Nanobody variants against a PaaD-like protein

The target is a PaaD-like protein (DUF59) from Acidobacteriaceae, involved in Fe-S cluster assembly: MPLTEAEIRDALRDVYDPELPVNIVDLGLVYKVDLAADPDAPGLVPKQKVIIDLTLTTPGCPSHAQITEQIRNRLAGLQEVSTTEVNLVWEPKWSPARISLEAQQKLGIA

The starting binder is a nanobody (VHH): EVQLLESGGGLVQPGGSLRLSCAASGFNFELLPSSWVRQAPGKGPEWVSGINIDGSRTYYADSVKGRFTISRDNSKNTLYLQMNSLRAEDTAVYYCAKSLSAYGDLDLIAYRGQGTLVTVSS

Predicted starting complex, target first:
């Protein structure tokens, strides 16, 4: 059965920012999730390529490689995923307004 | 609610040292990165240094690298800035801040104190 964007976002809630105790989805760092069929992938289960547009709270911070690796590792655990592409994007600029209300309350900023 | 109180400012000669402290109260101190920001007379604010929540990563503006050291003691809810080899251009009001990033972005400051004045002058 093909995965949905919501299921990908649910999986990504296991991936945390290295500087804040909040997952990358609740931080609003995942701008876009695209899924495309990958008919050339081997195996019995139909596979999908996942494309993630990811931003960071601060451009130039060296932590993006850690987040990118965690995304790839988490999604590689899904049988339906053949590859994961992570694109770093900077537009629109991230702002604290993108943080979920629950996460803002946890951080003491809401 | 977070309250931040800076101390340790004063008058010092060039080449001297000062240690700034920031006492925090509120139960969210260890959940946010911390930073020092300074504002020289007639100038805009300048990010100086930042530290992540467990202290394992520290960051410095180029203007202070090798001279300033940021640290934190989470058991005392206290942030420190050790300033060595002070120069006249370090004269500023220094603010302790809690922010959403330890690295350099003044727009991400959530809380800041009232500041402590550091004057470097002969």
């Amino acid at each position: 059965m093909p995965l949905t964007e919501a299921e990908i976002r649910d999986a990504l809630r296991d991936v945390y920012d290295p500087e804040l105790p909040v997952n990358i989805v609740d931080l609003g760092l995942v701008y876009k999730v695209d899924l495309a069929a990958d008919p050339d992938a081997p195996g019995l289960v139909p596979k999908q390529k996942v494309i993630i547009d990811l931003t960071l709270t601060t451009p130039g911070c060296p932590s993006h490689a850690q987040i990118t690796e965690q995304i790839r590792n988490r999604l590689a655990g899904l049988q339906e995923v053949s590859t994961t592409e992570v694109n770093l994007v900077w537009e629109p600029k991230w702002s604290p307004a993108r943080i979920s209300l629950e996460a803002q309350q946890k951080l003491g900023i809401a | 609610e977070v309250q931040l109180l800076e101390s340790g400012g004063g008058l010092v000669q060039p080449g001297g040292s000062l240690r700034l402290s920031c006492a925090a109260s509120g139960f969210n101190f260890e959940l946010l990165p911390s930073s020092w920001v300074r504002q020289a007379p007639g100038k805009g604010p300048e990010w100086v240094s930042g530290i992540n929540i467990d202290g394992s990563r520290t960051y410095y503006a180029d203007s202070v690298k090798g001279r300033f050291t940021i640290s934190r003691d989470n058991s005392k809810n206290t942030l420190y800035l050790q300033m060595n080899s002070l120069r006249a251009e370090d004269t500023a009001v220094y603010y302790c801040a809690k922010s959403l990033s330890a690295y350099g972005d003044l727009d991400l400051i959530a809380y800041r104190g009232q500041g402590t004045l550091v004057t470097v002058s002969s």

The site is mostly loops, with a few helical residues. It includes the target's acidic Glu19, a stretch from Thr57 to Ser63 rich in small and polar residues, and hydrophobic surface from Leu20, Pro21, Trp94, Pro96, Leu107 and Ile109. All structures and outcomes here are computed predictions, with no assay behind them.

Numbering runs sequentially along each chain, without an antibody scheme, and residues belong to the binder unless marked as the target's. Each round modifies the current lead, the best design so far, and is judged against it.

1. Problem: The starting design has no reliably predicted placement on the target, so its contacts are unknown. What happens with tyrosine in place of Leu31 in CDR1, plus histidine in place of Ala102 and serine in place of Tyr111 in CDR3? Solution: The variant ranks worse and is dropped. It cannot be placed reliably either, so no contacts explain the result.

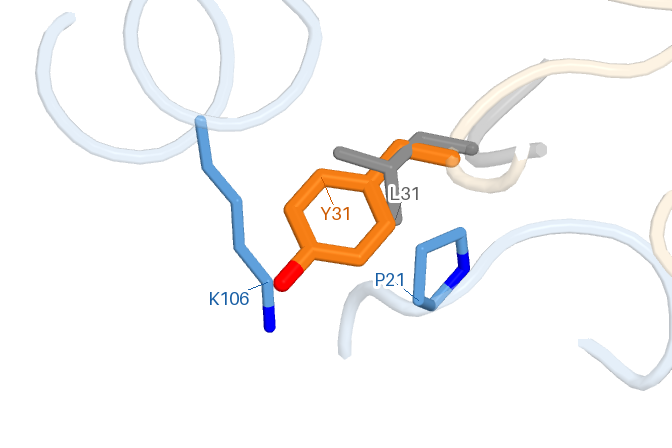
Tyrosine in place of Leu31 near target Pro21 and Lys106, with the old side chain gray, the new one orange and target residues blue. Each close-up shows one of several predicted models, with close polar atoms joined by dashes; the text goes by what most predictions agree on, which may be fewer bonds.

2. Problem: Ala110 in CDR3 likewise has no known contacts. What does glutamine in its place do? Solution: It ranks better and becomes the current lead. The complex now has a defined arrangement, with Gln110 against target Ile109. The longer side chain may reach surface that alanine cannot.

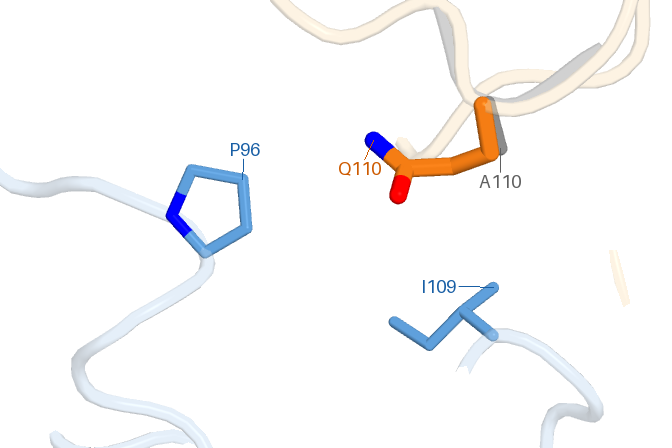
Glutamine in place of Ala110, with target Pro96 and Ile109.

3. Problem: Ser101 in CDR3 hydrogen-bonds to target Thr58. How does threonine in its place fare? Solution: It outperforms serine in silico and is kept. Thr101 and the Ala102 backbone bond to target Glu19, which Tyr103 now touches. Asn28 bonds to the backbone of target Lys106, while Leu100 leaves target Ile109. Threonine retains a hydroxyl, and its extra methyl may steady the loop.

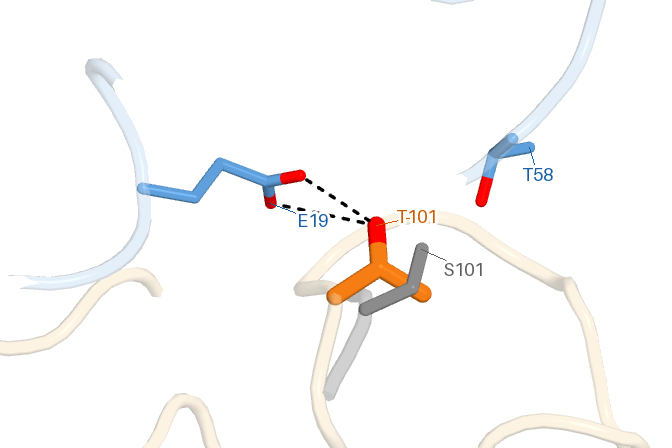
Threonine in place of Ser101, with target Glu19 and Thr58.

4. Problem: Leu108 in CDR3 rests against target Thr57 and Trp94. What follows from glutamine in its place? Solution: The replacement is predicted to weaken binding greatly. Gln108 keeps target Trp94 but loses target Thr57, and Tyr103 leaves target Glu19, although Thr101 gains contact with target Thr58. A polar amide probably suits this patch less than leucine's hydrocarbon.

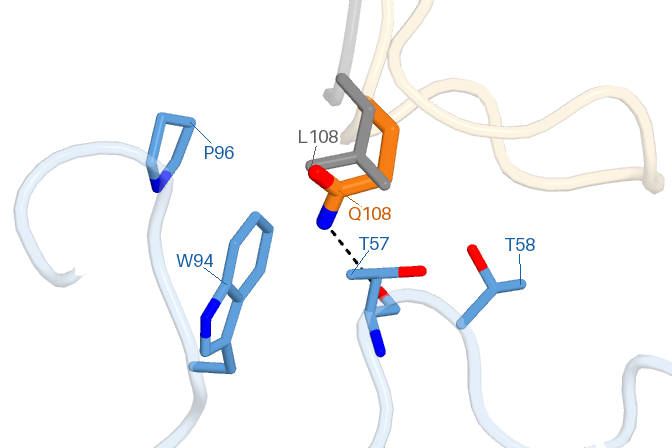
Glutamine in place of Leu108, with target Thr57, Thr58, Trp94 and Pro96.

5. Problem: Leu31 touches target Pro21 and Lys106, Ile53 in CDR2 shares that proline, and Tyr103 in CDR3 covers target Glu19, Cys61 and Pro62. What about glutamate in place of Leu31, glycine in place of Ile53 and proline in place of Tyr103? Solution: The design ranks far worse and has no dependable placement. Removing three packing side chains is a likely cause, though their shares cannot be separated.

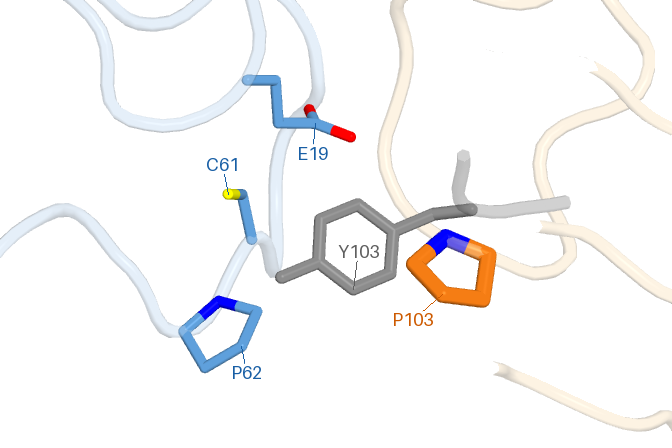
Proline in place of Tyr103, overlaid on the lead's pose, with target Glu19, Cys61 and Pro62.

6. Problem: Leu32 in CDR1 contacts target Leu107, and the Ala102 backbone bonds to target Glu19. How do tryptophan in place of Leu32 and lysine in place of Ala102 compare? Solution: They underperform badly in silico, leaving the arrangement uncertain. Both add bulk, and either might crowd the interface.

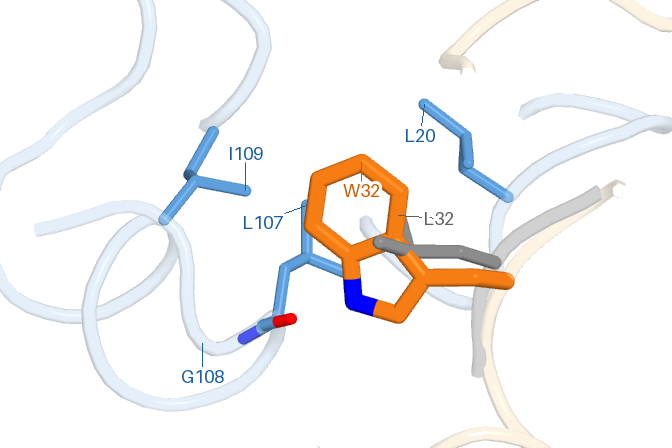
Tryptophan in place of Leu32, overlaid on the lead's pose, with target Leu20, Leu107, Gly108 and Ile109.

7. Problem: Thr101 hydrogen-bonds to target Glu19. What does arginine in its place bring? Solution: The variant ranks about the same, so threonine stays. Arg101 forms salt bridges with target Asp17 and Glu19, and both bonds to and leans on target Thr57. However, Tyr103 loses target Glu19 and Cys61, and Asp107 loses its salt bridge to target Lys93. Gains and losses may cancel.

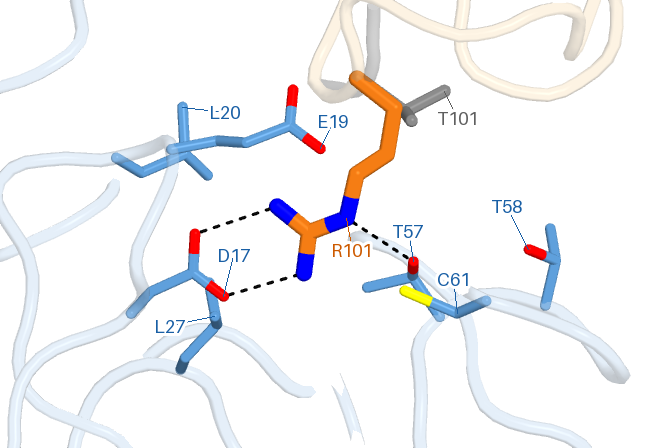
Arginine in place of Thr101, with target residues including Asp17, Glu19 and Thr57.

8. Problem: Leu31 lies against target Pro21 and Lys106, and Tyr103 against target Glu19, Cys61 and Pro62. What comes of glycine in place of Leu31 with proline in place of Tyr103? Solution: Binding is predicted to weaken sharply, and no trustworthy arrangement emerges. Glycine has no side chain to pack, while proline removes the aromatic ring and constrains the backbone. Either could be responsible.

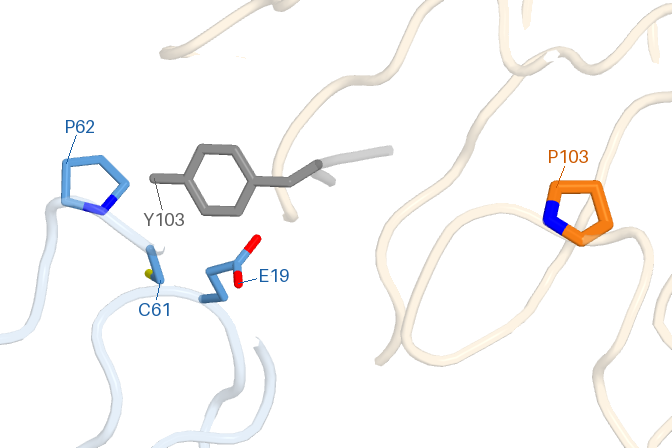
Proline in place of Tyr103, superimposed on the lead's pose, with target Glu19, Cys61 and Pro62.

9. Problem: The Ala102 backbone bonds to target Glu19, and Tyr111 to the backbone of target Gly108. What happens with serine in place of Ala102 and arginine in place of Tyr111? Solution: The pair ranks better and is carried forward. Ser102 adds a side-chain bond to target Glu19. Arg111 makes no lasting contact, but Lys98 now bonds to the backbone of target Gly108. Either replacement may account for the gain.

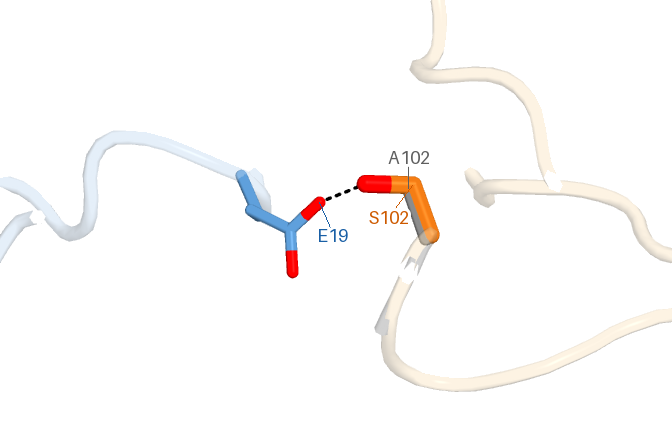
Serine in place of Ala102, with target Glu19.

10. Problem: In CDR3, Ser102 bonds to target Glu19, Tyr103 covers target Glu19, Cys61 and Pro62, and Asp105 bonds to target Thr58. How do alanine in place of Ser102, asparagine in place of Tyr103 and glutamate in place of Asp105 fare? Solution: They underperform in silico. Ala102 keeps only the backbone bond, Asn103 has no stable partner, and Glu105 touches target Thr58 without bonding. Asp107 also loses target Lys93, and Leu108 target Trp94. The missing ring is a plausible cause, but is not tested alone.

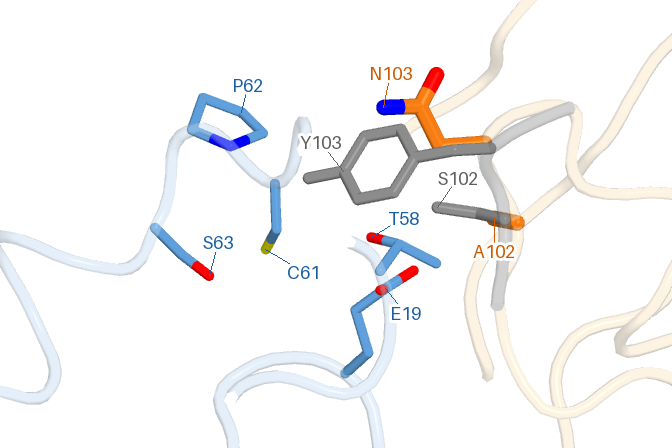
Asparagine in place of Tyr103 and alanine in place of Ser102, with target Glu19, Thr58, Cys61, Pro62 and Ser63.

11. Problem: Arg57 in CDR2 has no consistent contact, while Ser102 bonds to target Glu19 and Asp105 to target Thr58. What about threonine in place of both Arg57 and Asp105, with alanine in place of Ser102? Solution: The combination is predicted to strengthen binding and becomes the current lead. Neither new threonine holds a contact, and Ala102 keeps the backbone bond. Tyr59 now bonds to target Ser63, Thr101 and Tyr103 settle against target Thr58, and Tyr103 leaves target Glu19. The benefit may therefore come indirectly, through how the loops sit.

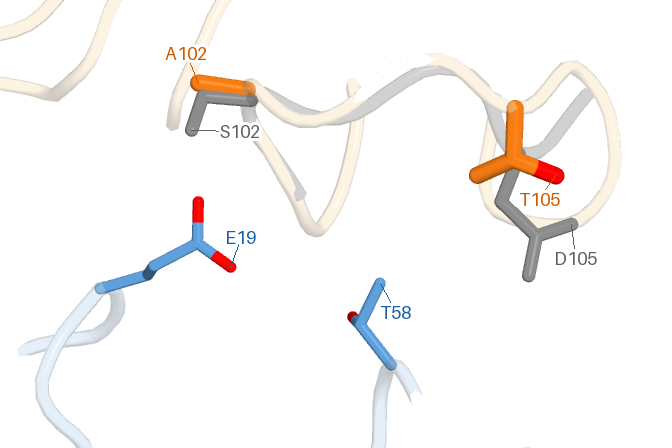
Alanine in place of Ser102 and threonine in place of Asp105, with target Glu19 and Thr58.

12. Problem: Leu32 touches target Leu107, and Tyr59 in CDR2 bonds to target Ser63. What do phenylalanine in place of Leu32 and isoleucine in place of Tyr59 do? Solution: The variant ranks far worse. Phe32 still meets target Leu107 and Tyr103 regains target Glu19, but Ile59 has no regular partner. Asn28 and Leu31 lose target Lys106, and Lys98 loses target Gly108. The larger ring may displace CDR1, the lost hydroxyl may matter, or both.

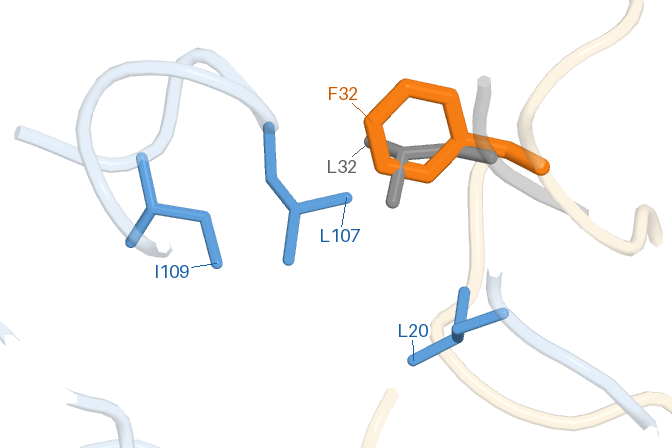
Phenylalanine in place of Leu32, with target Leu20, Leu107 and Ile109.

13. Problem: Asn28 in CDR1 bonds to the backbone of target Lys106, the Ala102 backbone bonds to target Glu19, and Leu108 touches target Thr57. What follows from glutamine in place of Asn28, valine in place of Ala102 and histidine in place of Leu108? Solution: Predicted binding weakens greatly. Gln28 only grazes target Lys106, Val102 meets target Glu19 without bonding, and His108 shifts to target Trp94. Tyr59 trades its bond for contact with target Pro62, and Leu100 reaches target Ile109. Thr101 loses its bond to target Glu19 and its packing against target Thr58. The lost hydrogen bonds probably outweigh the new packing.

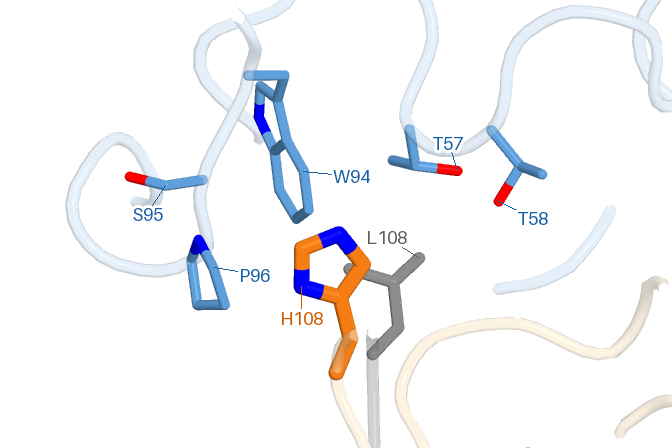
Histidine in place of Leu108, with target Thr57, Thr58, Trp94, Ser95 and Pro96.

14. Problem: Pro33 in CDR1 touches target Leu20, Tyr103 spans target Thr58, Gly60, Cys61 and Pro62, and Leu108 meets target Thr57. How do glutamine in place of Pro33, phenylalanine in place of Tyr103 and isoleucine in place of Leu108 compare? Solution: They underperform heavily in silico, with no reliable placement. Losing proline's rigidity may reshape CDR1, but the two conservative replacements cannot be cleared.

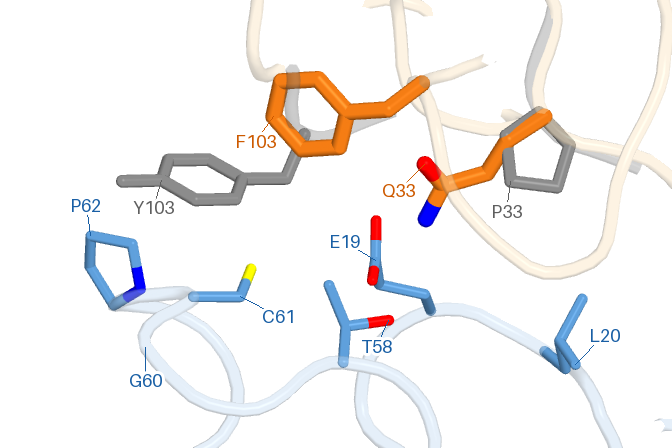
Phenylalanine in place of Tyr103 and glutamine in place of Pro33, overlaid on the lead's pose, with target residues including Leu20, Thr58, Cys61 and Pro62.

15. Problem: Thr101 bonds to target Glu19 and Thr58 and rests against the latter. What does valine in its place do? Solution: It ranks far worse. Val101 merely brushes target Glu19, Thr57 and Thr58, and Tyr103 loses target Thr58 and Gly60, though Leu108 gains target Pro96. Valine has nearly threonine's shape but no hydroxyl, which suggests that hydrogen bonding matters here.

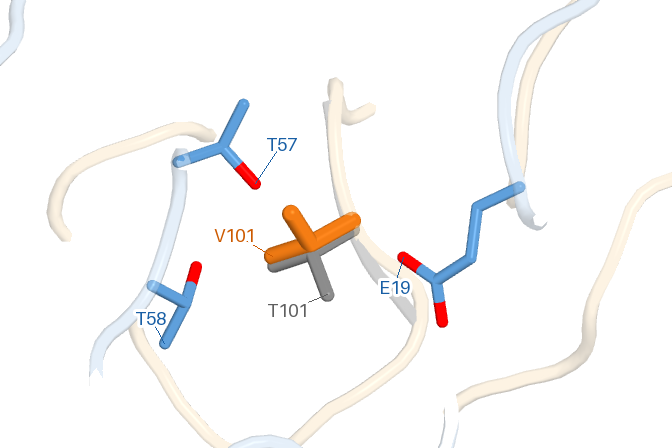
Valine in place of Thr101, with target Glu19, Thr57 and Thr58.

16. Problem: Leu32 sits against target Leu107. How does serine in its place fare? Solution: This single replacement is predicted to weaken binding severely, and the nanobody's position becomes uncertain. A small polar side chain probably leaves the hydrophobic patch uncovered.

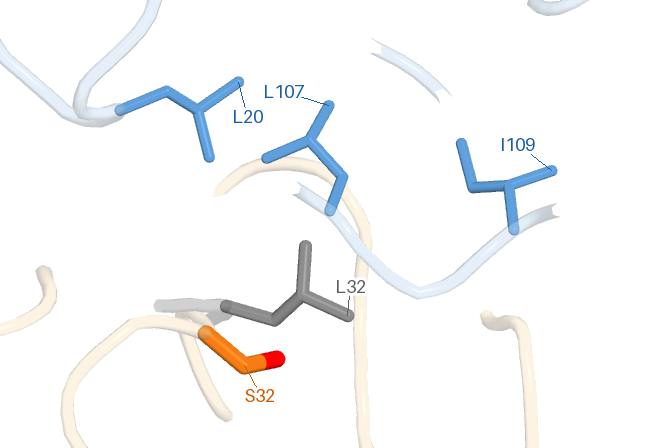
Serine in place of Leu32, with target Leu20, Leu107 and Ile109.

17. Problem: Thr101 bonds to target Glu19 and Thr58, and Gln110 touches target Ile109. What happens with serine in place of Thr101 and valine in place of Gln110? Solution: The pair ranks worse. Both positions keep their contacts, but Asn28 and Leu31 lose target Lys106, and Tyr59 exchanges its bond to target Ser63 for contact with target Pro62. The local contacts do not explain the drop, which may reflect a wider shift.

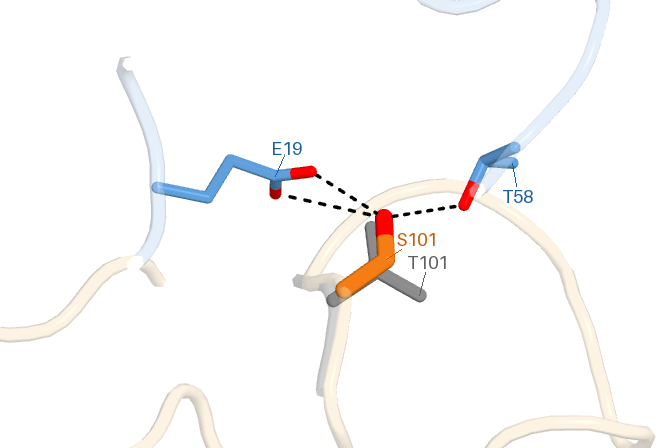
Serine in place of Thr101, with target Glu19 and Thr58.

18. Problem: Leu108 contacts target Thr57. What comes of serine in its place? Solution: It underperforms by a wide margin in silico. Ser108 only skims target Thr58, while Tyr59 loses target Ser63, Leu100 target Pro96, and Tyr103 target Thr58. As in the glutamine round, leucine's nonpolar bulk appears to support neighbouring contacts too.

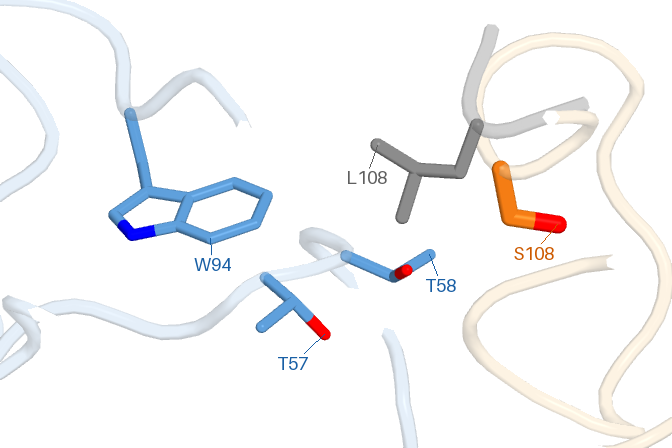
Serine in place of Leu108, with target Thr57, Thr58 and Trp94.

19. Problem: Leu32 leans on target Leu107. What does proline in its place do? Solution: The design ranks far worse and cannot be positioned with confidence. Although nonpolar, proline lacks leucine's reach and may distort the loop.

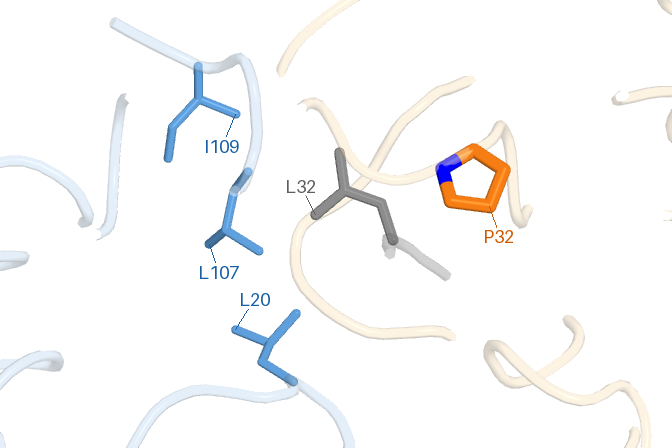
Proline in place of Leu32, overlaid on the lead's pose, with target Leu20, Leu107 and Ile109.

The best design overall is the lead from round 11: EVQLLESGGGLVQPGGSLRLSCAASGFNFELLPSSWVRQAPGKGPEWVSGINIDGSTTYYADSVKGRFTISRDNSKNTLYLQMNSLRAEDTAVYYCAKSLTAYGTLDLIQRRGQGTLVTVSS

It differs from the start by Thr57, Thr101, Thr105, Gln110 and Arg111. It ranks far better than the start, and its interface is predicted with confidence.

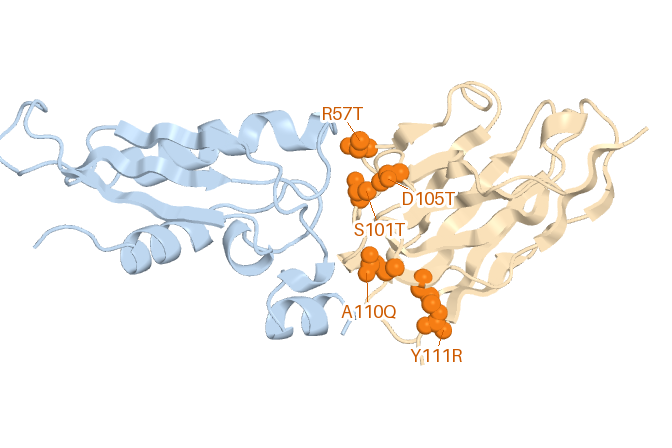
The final complex, with the target pale blue, the binder pale orange and side chains that differ from the start as orange spheres.

The predictions favor a hydrophobic CDR1, with Leu31 on target Pro21 and Lys106, Leu32 on target Leu107, and Pro33 on target Leu20. In CDR3 they favor leucine at 108 against target Thr57, glutamine at 110 against target Ile109, and a hydrogen-bonding side chain at 101 facing target Glu19. There threonine outranks serine, and arginine roughly matches threonine. Every lead also has a small residue at 102 and tyrosine at 103, though these positions change only in combinations.

In the final model, Tyr103 lies along target Thr58 and Gly60 to Pro62, and Leu100 covers target Leu20, Trp94 and Pro96. Asn28, Tyr59 and Lys98 add hydrogen bonds to target Lys106, Ser63 and Gly108 respectively. The predictions argue most directly against serine or proline at 32, valine at 101, and glutamine or serine at 108. Less directly, they disfavor bulk at 32 or 102 and removing the packing side chains at 31 and 103.